# Nanobody substitutions against a sigma-70 region 4 domain

The binder covered a mostly helical surface of the RNA polymerase sigma factor 70 region 4 type 2 domain-containing protein from Oscillospiraceae, where aromatic and aliphatic side chains lay among charged ones. All structures and binding effects described here were predicted by computation, and none was measured.

Target sequence: MKHTVCIEDTTEQGETPSPEQLLFEQYDQLDRERFVNLLLEGINTCLSEPQRRRLLKYYFEGQTQEEIAQSENVAHQNVAESLWRAKENLRKFFKKAML

Starting nanobody (VHH): QVQLVESGGGLVQAGGSLRLSCAASGSTFNLGTMGWYRQAPGKQRELVAAISITGTIKYADSVKGRFTISRDNAKNTVYLQMNSLKPGDTAVYYCNLVFRFLGESDDYWGQGTQVTVSS

This is the structural model for those sequences.
Amino acid sequence: MKHTVCIEDTTEQGETPSPEQLLFEQYDQLDRERFVNLLLEGINTCLSEPQRRRLLKYYFEGQTQEEIAQSENVAHQNVAESLWRAKENLRKFFKKAML
Amino acid sequence: QVQLVESGGGLVQAGGSLRLSCAASGSTFNLGTMGWYRQAPGKQRELVAAISITGTIKYADSVKGRFTISRDNAKNTVYLQMNSLKPGDTAVYYCNLVFRFLGESDDYWGQGTQVTVSS
């Protein structure tokens, strides 16, 4: 990590990468087929069924969290939490798979 | 990349049935929305049916009740069961896969299979 753009303290320290940022980095580093294979393994082994369904709807079918909530007759917050947990579980999976 | 190969087209009399199949190479099938489009000579390509990753289905009004789309993710294959066929269903039928992620979208198309419905 030596782009070292340590500029005059304008860059905040202590920033923690979100689970989405980690997945985004993996997508950039792998070809499409390899990324899809790893993602499918993570989805099938590390997510509950609601987490998997909602992640697919949101990231791969282009549905909004509100659309998912309405179609599944649940609160928007339940969808948001489900997506956050799904991303965190996949982040852990990718971290382990790449080590 | 992704290759889509249609099969099952042919010549059939009105009122008959055909089943189209589309086999996809690669794992992108399992993260893509699959669809069937058709195009008659001199006309624009139109959606016939689509099925999402999670199983949400859409049909064109002209085929609703007569056509059924399904997918088998283990075989990387999408099917279109076409019943009560009419001469107006005559067209080249194309399989389509849409892979969408992080605001970007890639479409893949098969080479098409001819369906001809005689009166």

Numbering is sequential along each chain and follows no antibody scheme. At the start, the binder's CDR1 lay against target E33, N37 and L40, and its CDR2 against target L56 and E61. CDR3 met target R32 and an aromatic cluster including Y27, Y59 and F60. Each trial was made on the best design so far, called the parent, and substituted positions are always the binder's.

## 1. F to E at position 99

F to E at position 99 yielded a binder predicted to grip the target far less firmly than the parent. In CDR3, F99 had rested against target R32, V36 and F60, whereas the variant could not be placed reliably. Glutamate might pair with the arginine, but putting a charge beside V36 and F60 in place of a ring probably cost much more.

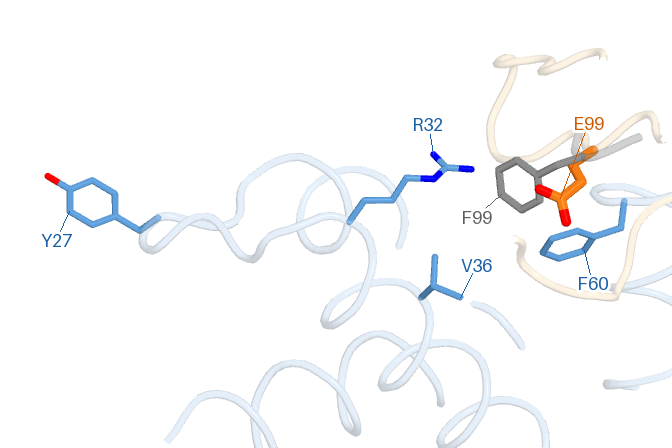
F to E at position 99 with target Y27, R32, V36 and F60; close-ups show the old side chain in gray, the new in orange and target residues in blue. Dashes in these pictures mark polar contacts in a single prediction; the description keeps to bonds found in a majority of the models.

## 2. G to L at position 26, L to Y at 31, F to Y at 101

G to L at 26, L to Y at 31 and F to Y at 101 together seemed, in the prediction, to hurt binding badly. Binder G26 had only grazed target E33, L31 had lain against target V36, L40 and F60, and F101 had nestled among target Y27, F35, Y59 and F60. No dependable pose emerged, and the loss could not be assigned to any one substitution.

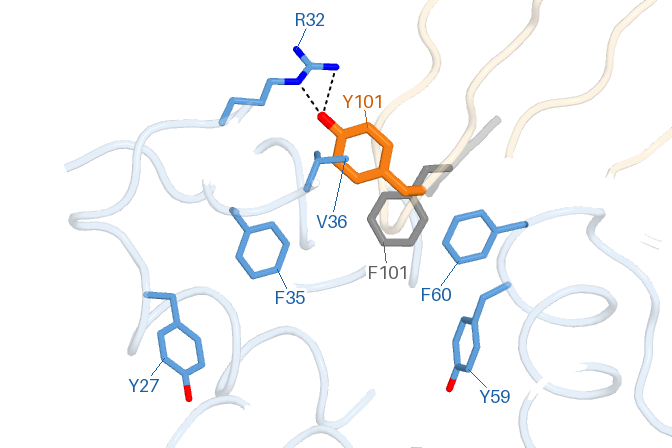
F to Y at position 101 with target Y27, F35, Y59 and F60.

## 3. N to A at position 30

Predicted affinity went up with N to A at position 30. Both side chains touched target L40 from CDR1, and a methyl group plausibly suited that leucine better than a polar amide did. Binder L102 also gained contact with target Y59. This variant became the parent.

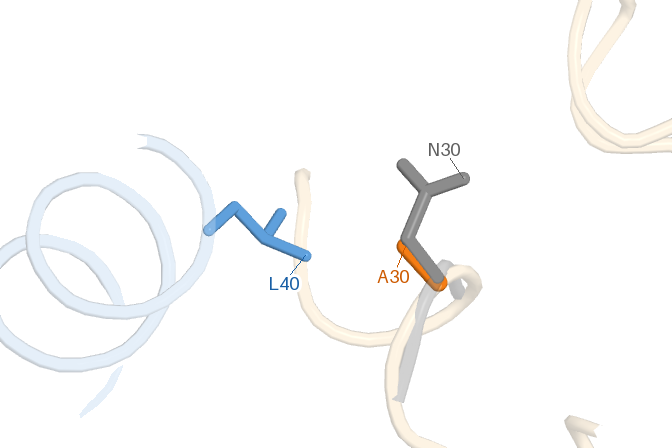
N to A at position 30 beside target L40.

## 4. G to L at position 26

With G to L at position 26, the modelled binder engaged the target less strongly than the parent did. Like glycine, leucine only brushed target E33. Meanwhile binder L31 lost target V36, and binder F101 lost target Y27 and Y59. The leucine apparently disturbed packing elsewhere without adding a useful contact, and it was dropped.

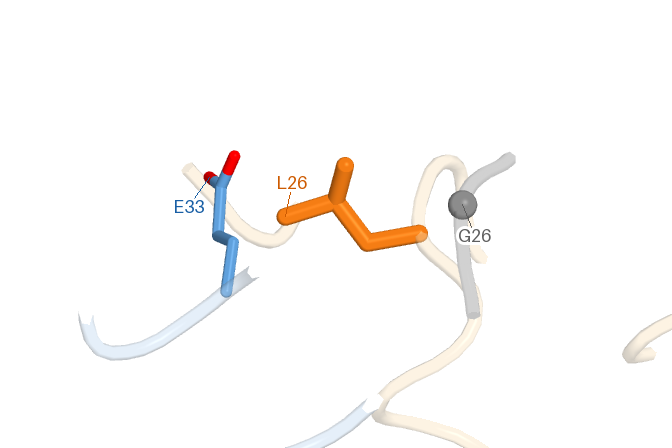
G to L at position 26 near target E33.

## 5. T to Y at position 54, F to V at 99, R to F at 100

T to Y at 54, F to V at 99 and R to F at 100 gave a far weaker predicted grip. Binder T54 had touched target L56 and K57 and hydrogen-bonded to E61, while R100 had scarcely reached the target. The variant's placement was uncertain. Crowding at 54 or losing the ring at 99 could each have contributed, but the effects were not separable.

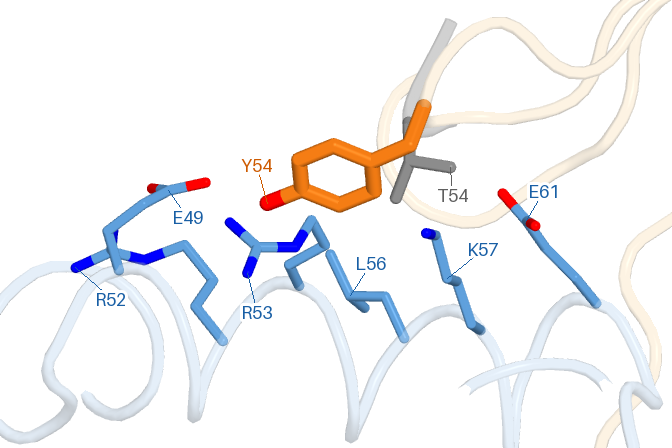
T to Y at position 54 with target R53, L56, K57 and E61.

## 6. S to I at position 27

S to I at position 27 looked very harmful to predicted binding. The CDR1 serine had hydrogen-bonded to target E33 and N37 and touched V36, and without it no credible complex was found. Isoleucine has no hydroxyl and is bulkier, so it probably fitted this polar spot poorly.

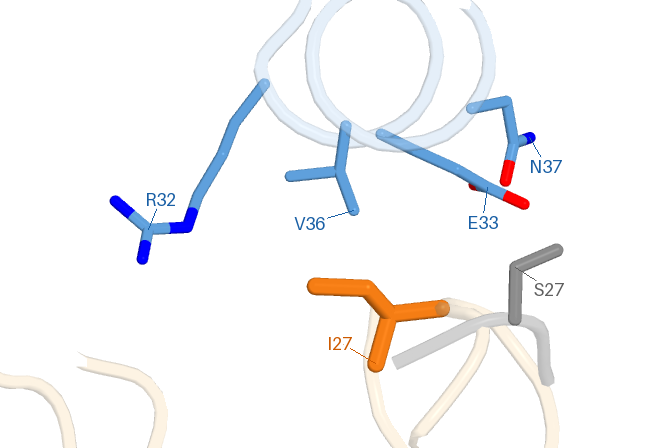
S to I at position 27 with target E33, V36 and N37.

## 7. F to R at position 99

Computed affinity fell steeply with F to R at position 99. The arginine formed a salt bridge with target E33 and kept V36, but it sat near the like charge of R32 and gave up the ring's contacts with target Y27 and F60. Binder S27 lost its hydrogen bonding to E33. The new salt bridge, and new packing by binder T28 and F101, apparently could not repay those losses.

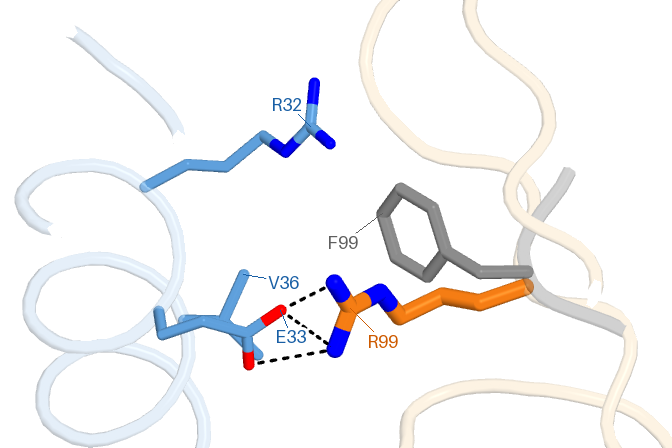
F to R at position 99 with target R32, E33 and V36, the old binder laid onto the new pose.

## 8. S to G at position 27, F to L at 99, L to Y at 102

The variant with S to G at 27, F to L at 99 and L to Y at 102 was predicted to engage much less strongly than the parent. It removed both the hydroxyl facing target E33 and N37 and the ring against target F60, and enlarged the residue touching target F24 and Y59. With no trustworthy pose, the share of each substitution stayed unknown.

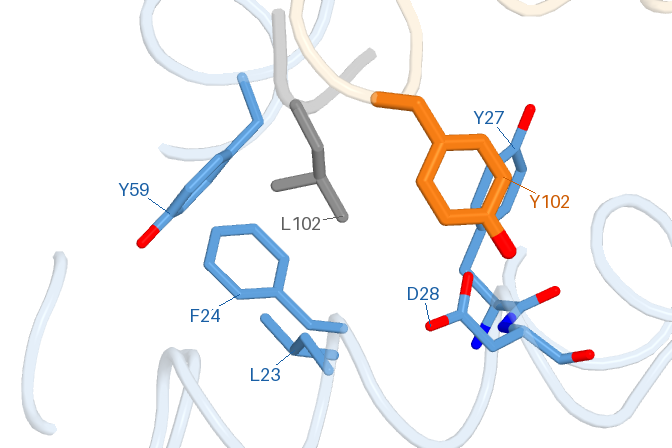
L to Y at position 102 with target F24, Y27 and Y59, laid onto the parent's pose.

## 9. T to I at position 28, I to V at 53

T to I at 28 with I to V at 53 yielded a binder expected to hold the target more firmly. Binder T28 had merely skimmed the surface, whereas I28 packed against target R32, whose long carbon stem can suit a nonpolar neighbour. In CDR2, V53 lost target F60 but kept L56 and the backbone hydrogen bond to E61. Binder T54 lost target K57, and binder F99 lost target V36.

The new packing at 28 may have outweighed these losses, though neither substitution was tested alone. Both were carried forward.

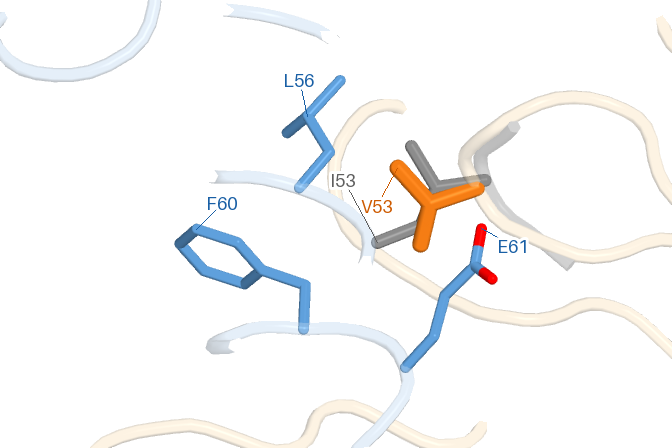
I to V at position 53 with target L56, F60 and E61.

## 10. L to F at position 102, Y to Q at 108

L to F at 102 with Y to Q at 108 appeared to hurt computed binding. Binder F102 kept target Y59 but traded F24 and Y27 for E20, a less natural partner for a nonpolar ring. Binder Q108 made no lasting contact where tyrosine had hydrogen-bonded to target R32, and binder S27 slipped off target V36. Either substitution could have mattered, and neither was kept.

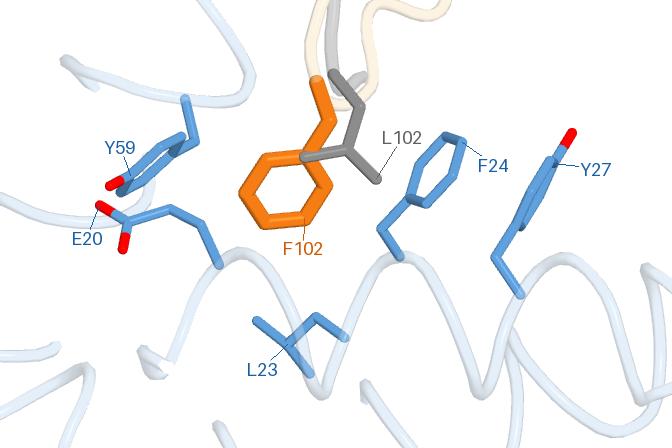
L to F at position 102 with target E20, F24, Y27 and Y59.

## 11. V to T at position 53, T to Q at 54, F to Y at 101

Predicted affinity dropped sharply with V to T at 53, T to Q at 54 and F to Y at 101. The parent's V53 and T54 had both touched target L56 and hydrogen-bonded to E61, and its F101 had occupied the aromatic cluster. The variant had no reliable pose. A more polar CDR2 may have suited L56 poorly, but the cause was not isolated.

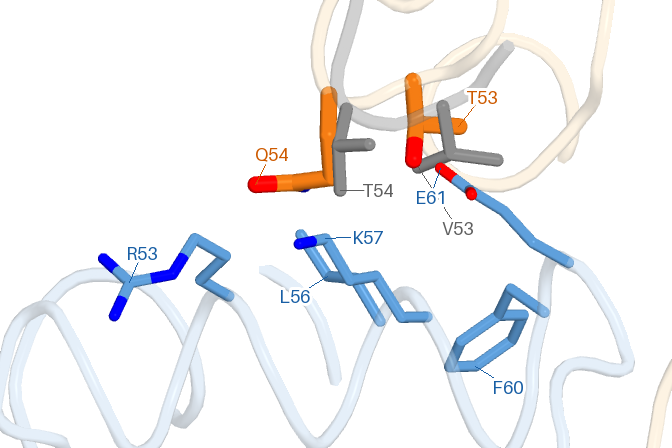
V to T at position 53 and T to Q at 54 with target L56, F60 and E61, laid onto the parent's pose.

## 12. F to L at position 99

With F to L at position 99, modelled engagement was far weaker than the parent's. The ring had lain against target R32 and F60, and the leucine variant could not be positioned with confidence. Since leucine is also nonpolar, the site seemed to need the size or flat aromatic face of phenylalanine.

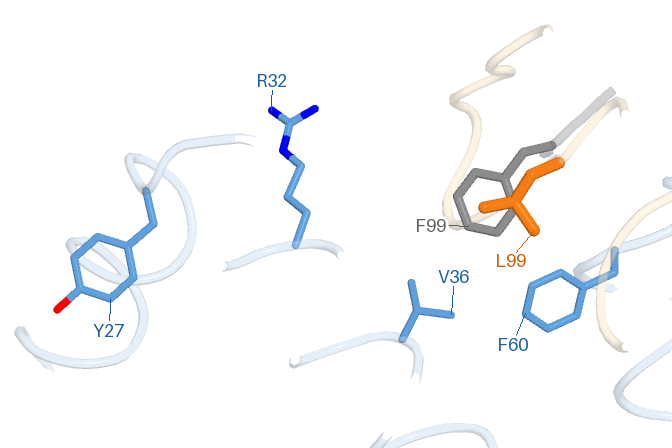
F to L at position 99 with target Y27, R32, V36 and F60.

## 13. T to H at position 54, D to E at 106

T to H at 54 with D to E at 106 produced a much looser predicted hold. Binder T54 had hydrogen-bonded to target E61, and binder D106 had formed a salt bridge with target R32. Both replacements could in principle make similar bonds, but their longer reach may have spoiled the geometry. No convincing pose was available to tell which mattered.

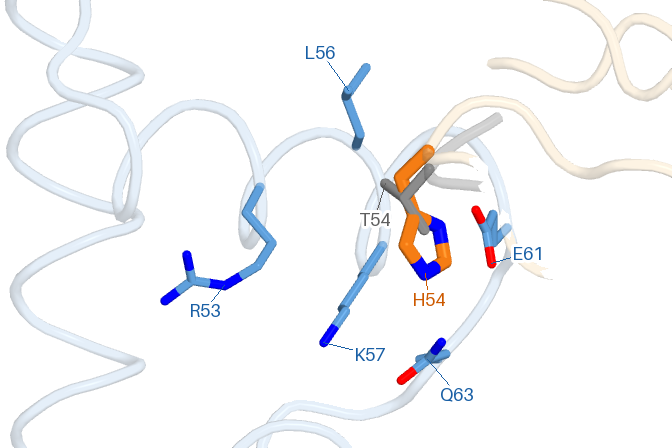
T to H at position 54 with target L56, K57 and E61.

## 14. S to R at position 52, F to Y at 101

S to R at 52 with F to Y at 101 seemed to damage predicted binding severely. Binder R52 replaced the serine's hydrogen bond to target E61 with a salt bridge. Binder Y101, however, left the aromatic cluster and only grazed target F60. Binder F99 lost target R32 and binder L102 lost target Y27, although I28 gained target V36. The loosened CDR3 probably explained the drop, but which substitution caused it was unclear.

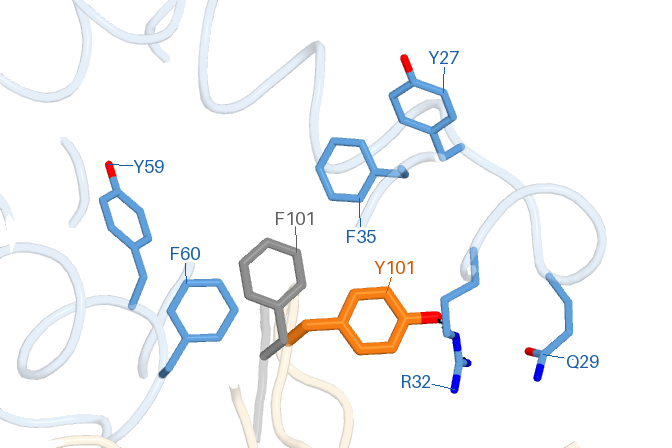
F to Y at position 101 with target Y27, F35, Y59 and F60.

## 15. Y to W at position 108

Predicted affinity stayed about the same with Y to W at position 108. The tyrosine's hydrogen bond to target R32 gave way to a glancing contact, and binder S27 lost target V36. That bond therefore seemed to contribute little. The parent was retained.

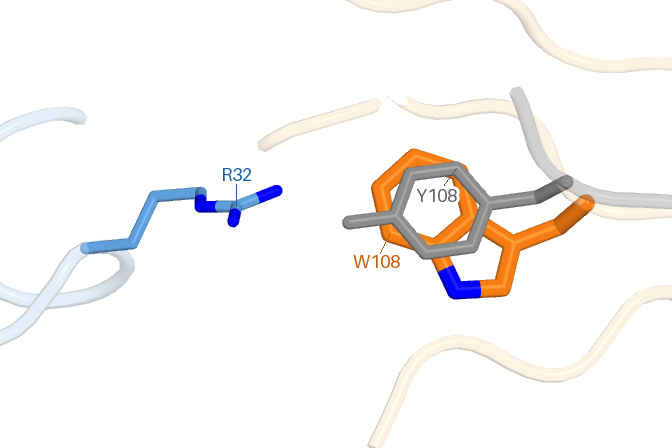
Y to W at position 108 beside target R32.

## 16. G to Y at position 26, S to T at 52, F to Y at 101

The variant with G to Y at 26, S to T at 52 and F to Y at 101 engaged the target more strongly in the prediction, and its pose shifted. Binder Y26 lay against target E33 and V36, making contacts that neither glycine nor leucine had achieved. Binder T52 preserved the hydrogen bond to target E61, while binder S27 let go of target E33 and V36 but kept N37.

In CDR3, Y101 kept target Y59 and F60 and exchanged Y27 and F35 for E20, L23 and F24. Binder F99 also reached L23 and F24, and binder L102 formed a backbone-to-backbone hydrogen bond with Y59. Tyrosine at 101 had appeared earlier only in unfavourable combinations, so its value may have depended on its companions and this pose. No single substitution could be credited, and all were carried forward.

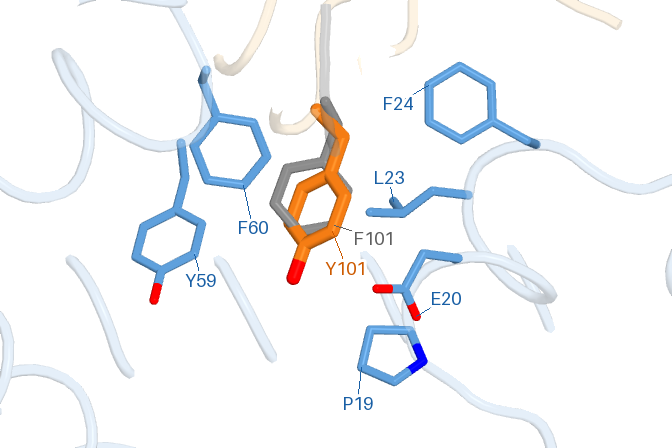
F to Y at position 101 with target E20, L23, F24, Y59 and F60, the old binder laid onto the new pose.

## 17. L to A at position 31, F to M at 99, Y to W at 101

L to A at 31, F to M at 99 and Y to W at 101 yielded a binder predicted to grip far less firmly. Each original residue had touched target F60, with L31 also covering target L40 and the rings covering target L23 and F24. The variant lacked a dependable pose. Reshaping so much of one hydrophobic contact at once probably broke its fit.

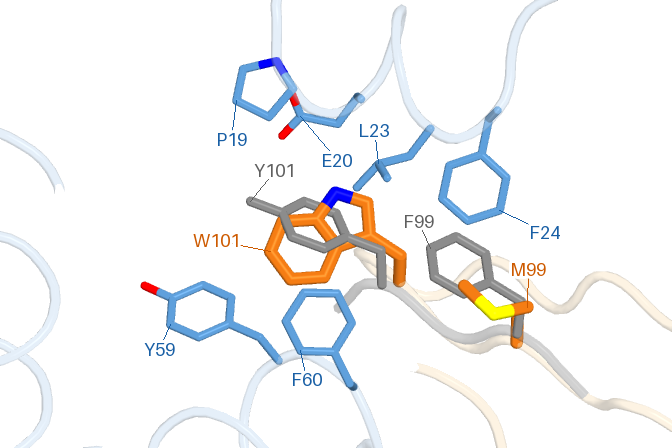
F to M at position 99 and Y to W at 101 with target L23, F24, Y59 and F60, laid onto the parent's pose.

## 18. S to F at position 27

S to F at position 27 appeared to hurt modelled binding greatly. In the shifted pose the serine still hydrogen-bonded to target N37, and the variant could not be placed with any certainty. As with isoleucine, a large nonpolar side chain seemed unsuited to this spot.

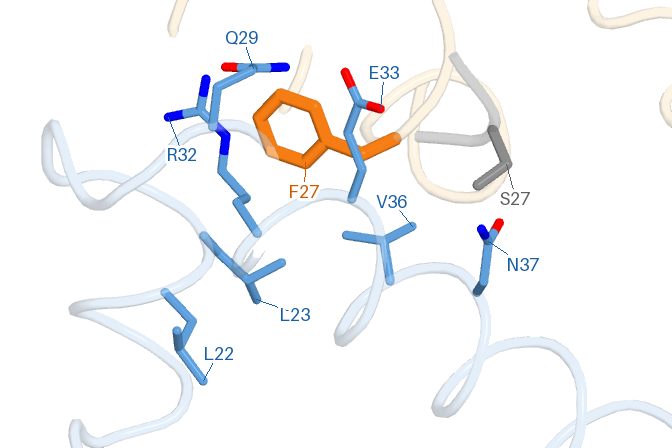
S to F at position 27 with target E33, V36 and N37, laid onto the parent's pose.

## The best design

The best design came from trial 16 and carried Y26, I28, A30, T52, V53 and Y101. Its predicted binding was far better than that of the start, and its interface was modelled with confidence.

Final sequence: QVQLVESGGGLVQAGGSLRLSCAASYSIFALGTMGWYRQAPGKQRELVAAITVTGTIKYADSVKGRFTISRDNAKNTVYLQMNSLKPGDTAVYYCNLVFRYLGESDDYWGQGTQVTVSS

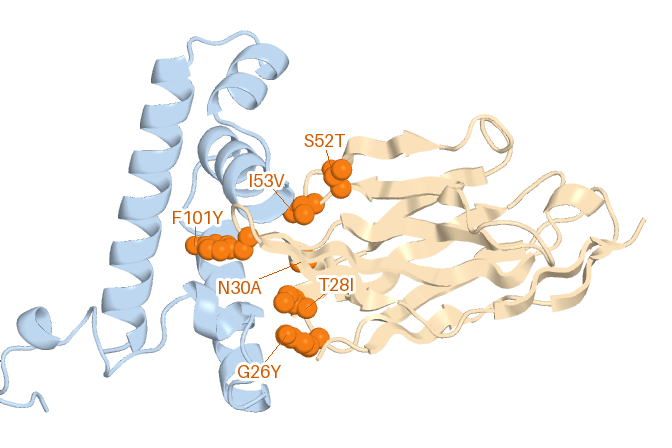
The whole final complex, with the target pale blue, the binder pale orange and side chains that differ from the start as orange spheres.

## What this target wants from a binder

The predictions favoured a hydrophobic centre around target F60, covered by binder L31, V53, F99 and Y101, with the rings extending over target L23 and F24. Phenylalanine at 99 had the clearest support, since glutamate, arginine and leucine each lowered predicted affinity greatly on their own. Binder L102 added packing on target Y58 and Y59 and a backbone hydrogen bond to Y59.

Around that centre, the predictions favoured small side chains: serine at 27 for target N37, alanine at 30 for target L40, and serine or threonine at 52 with threonine at 54 for target E61. Larger residues at 52 and 54 fared poorly, though only in combinations. Tyrosines at 26 and 101 were favoured as part of a set with T52, while position 108 tolerated another aromatic.

The predictions argued against bulky nonpolar residues at 27, leucine at 26, and any salt bridge gained at the expense of CDR3's aromatic packing.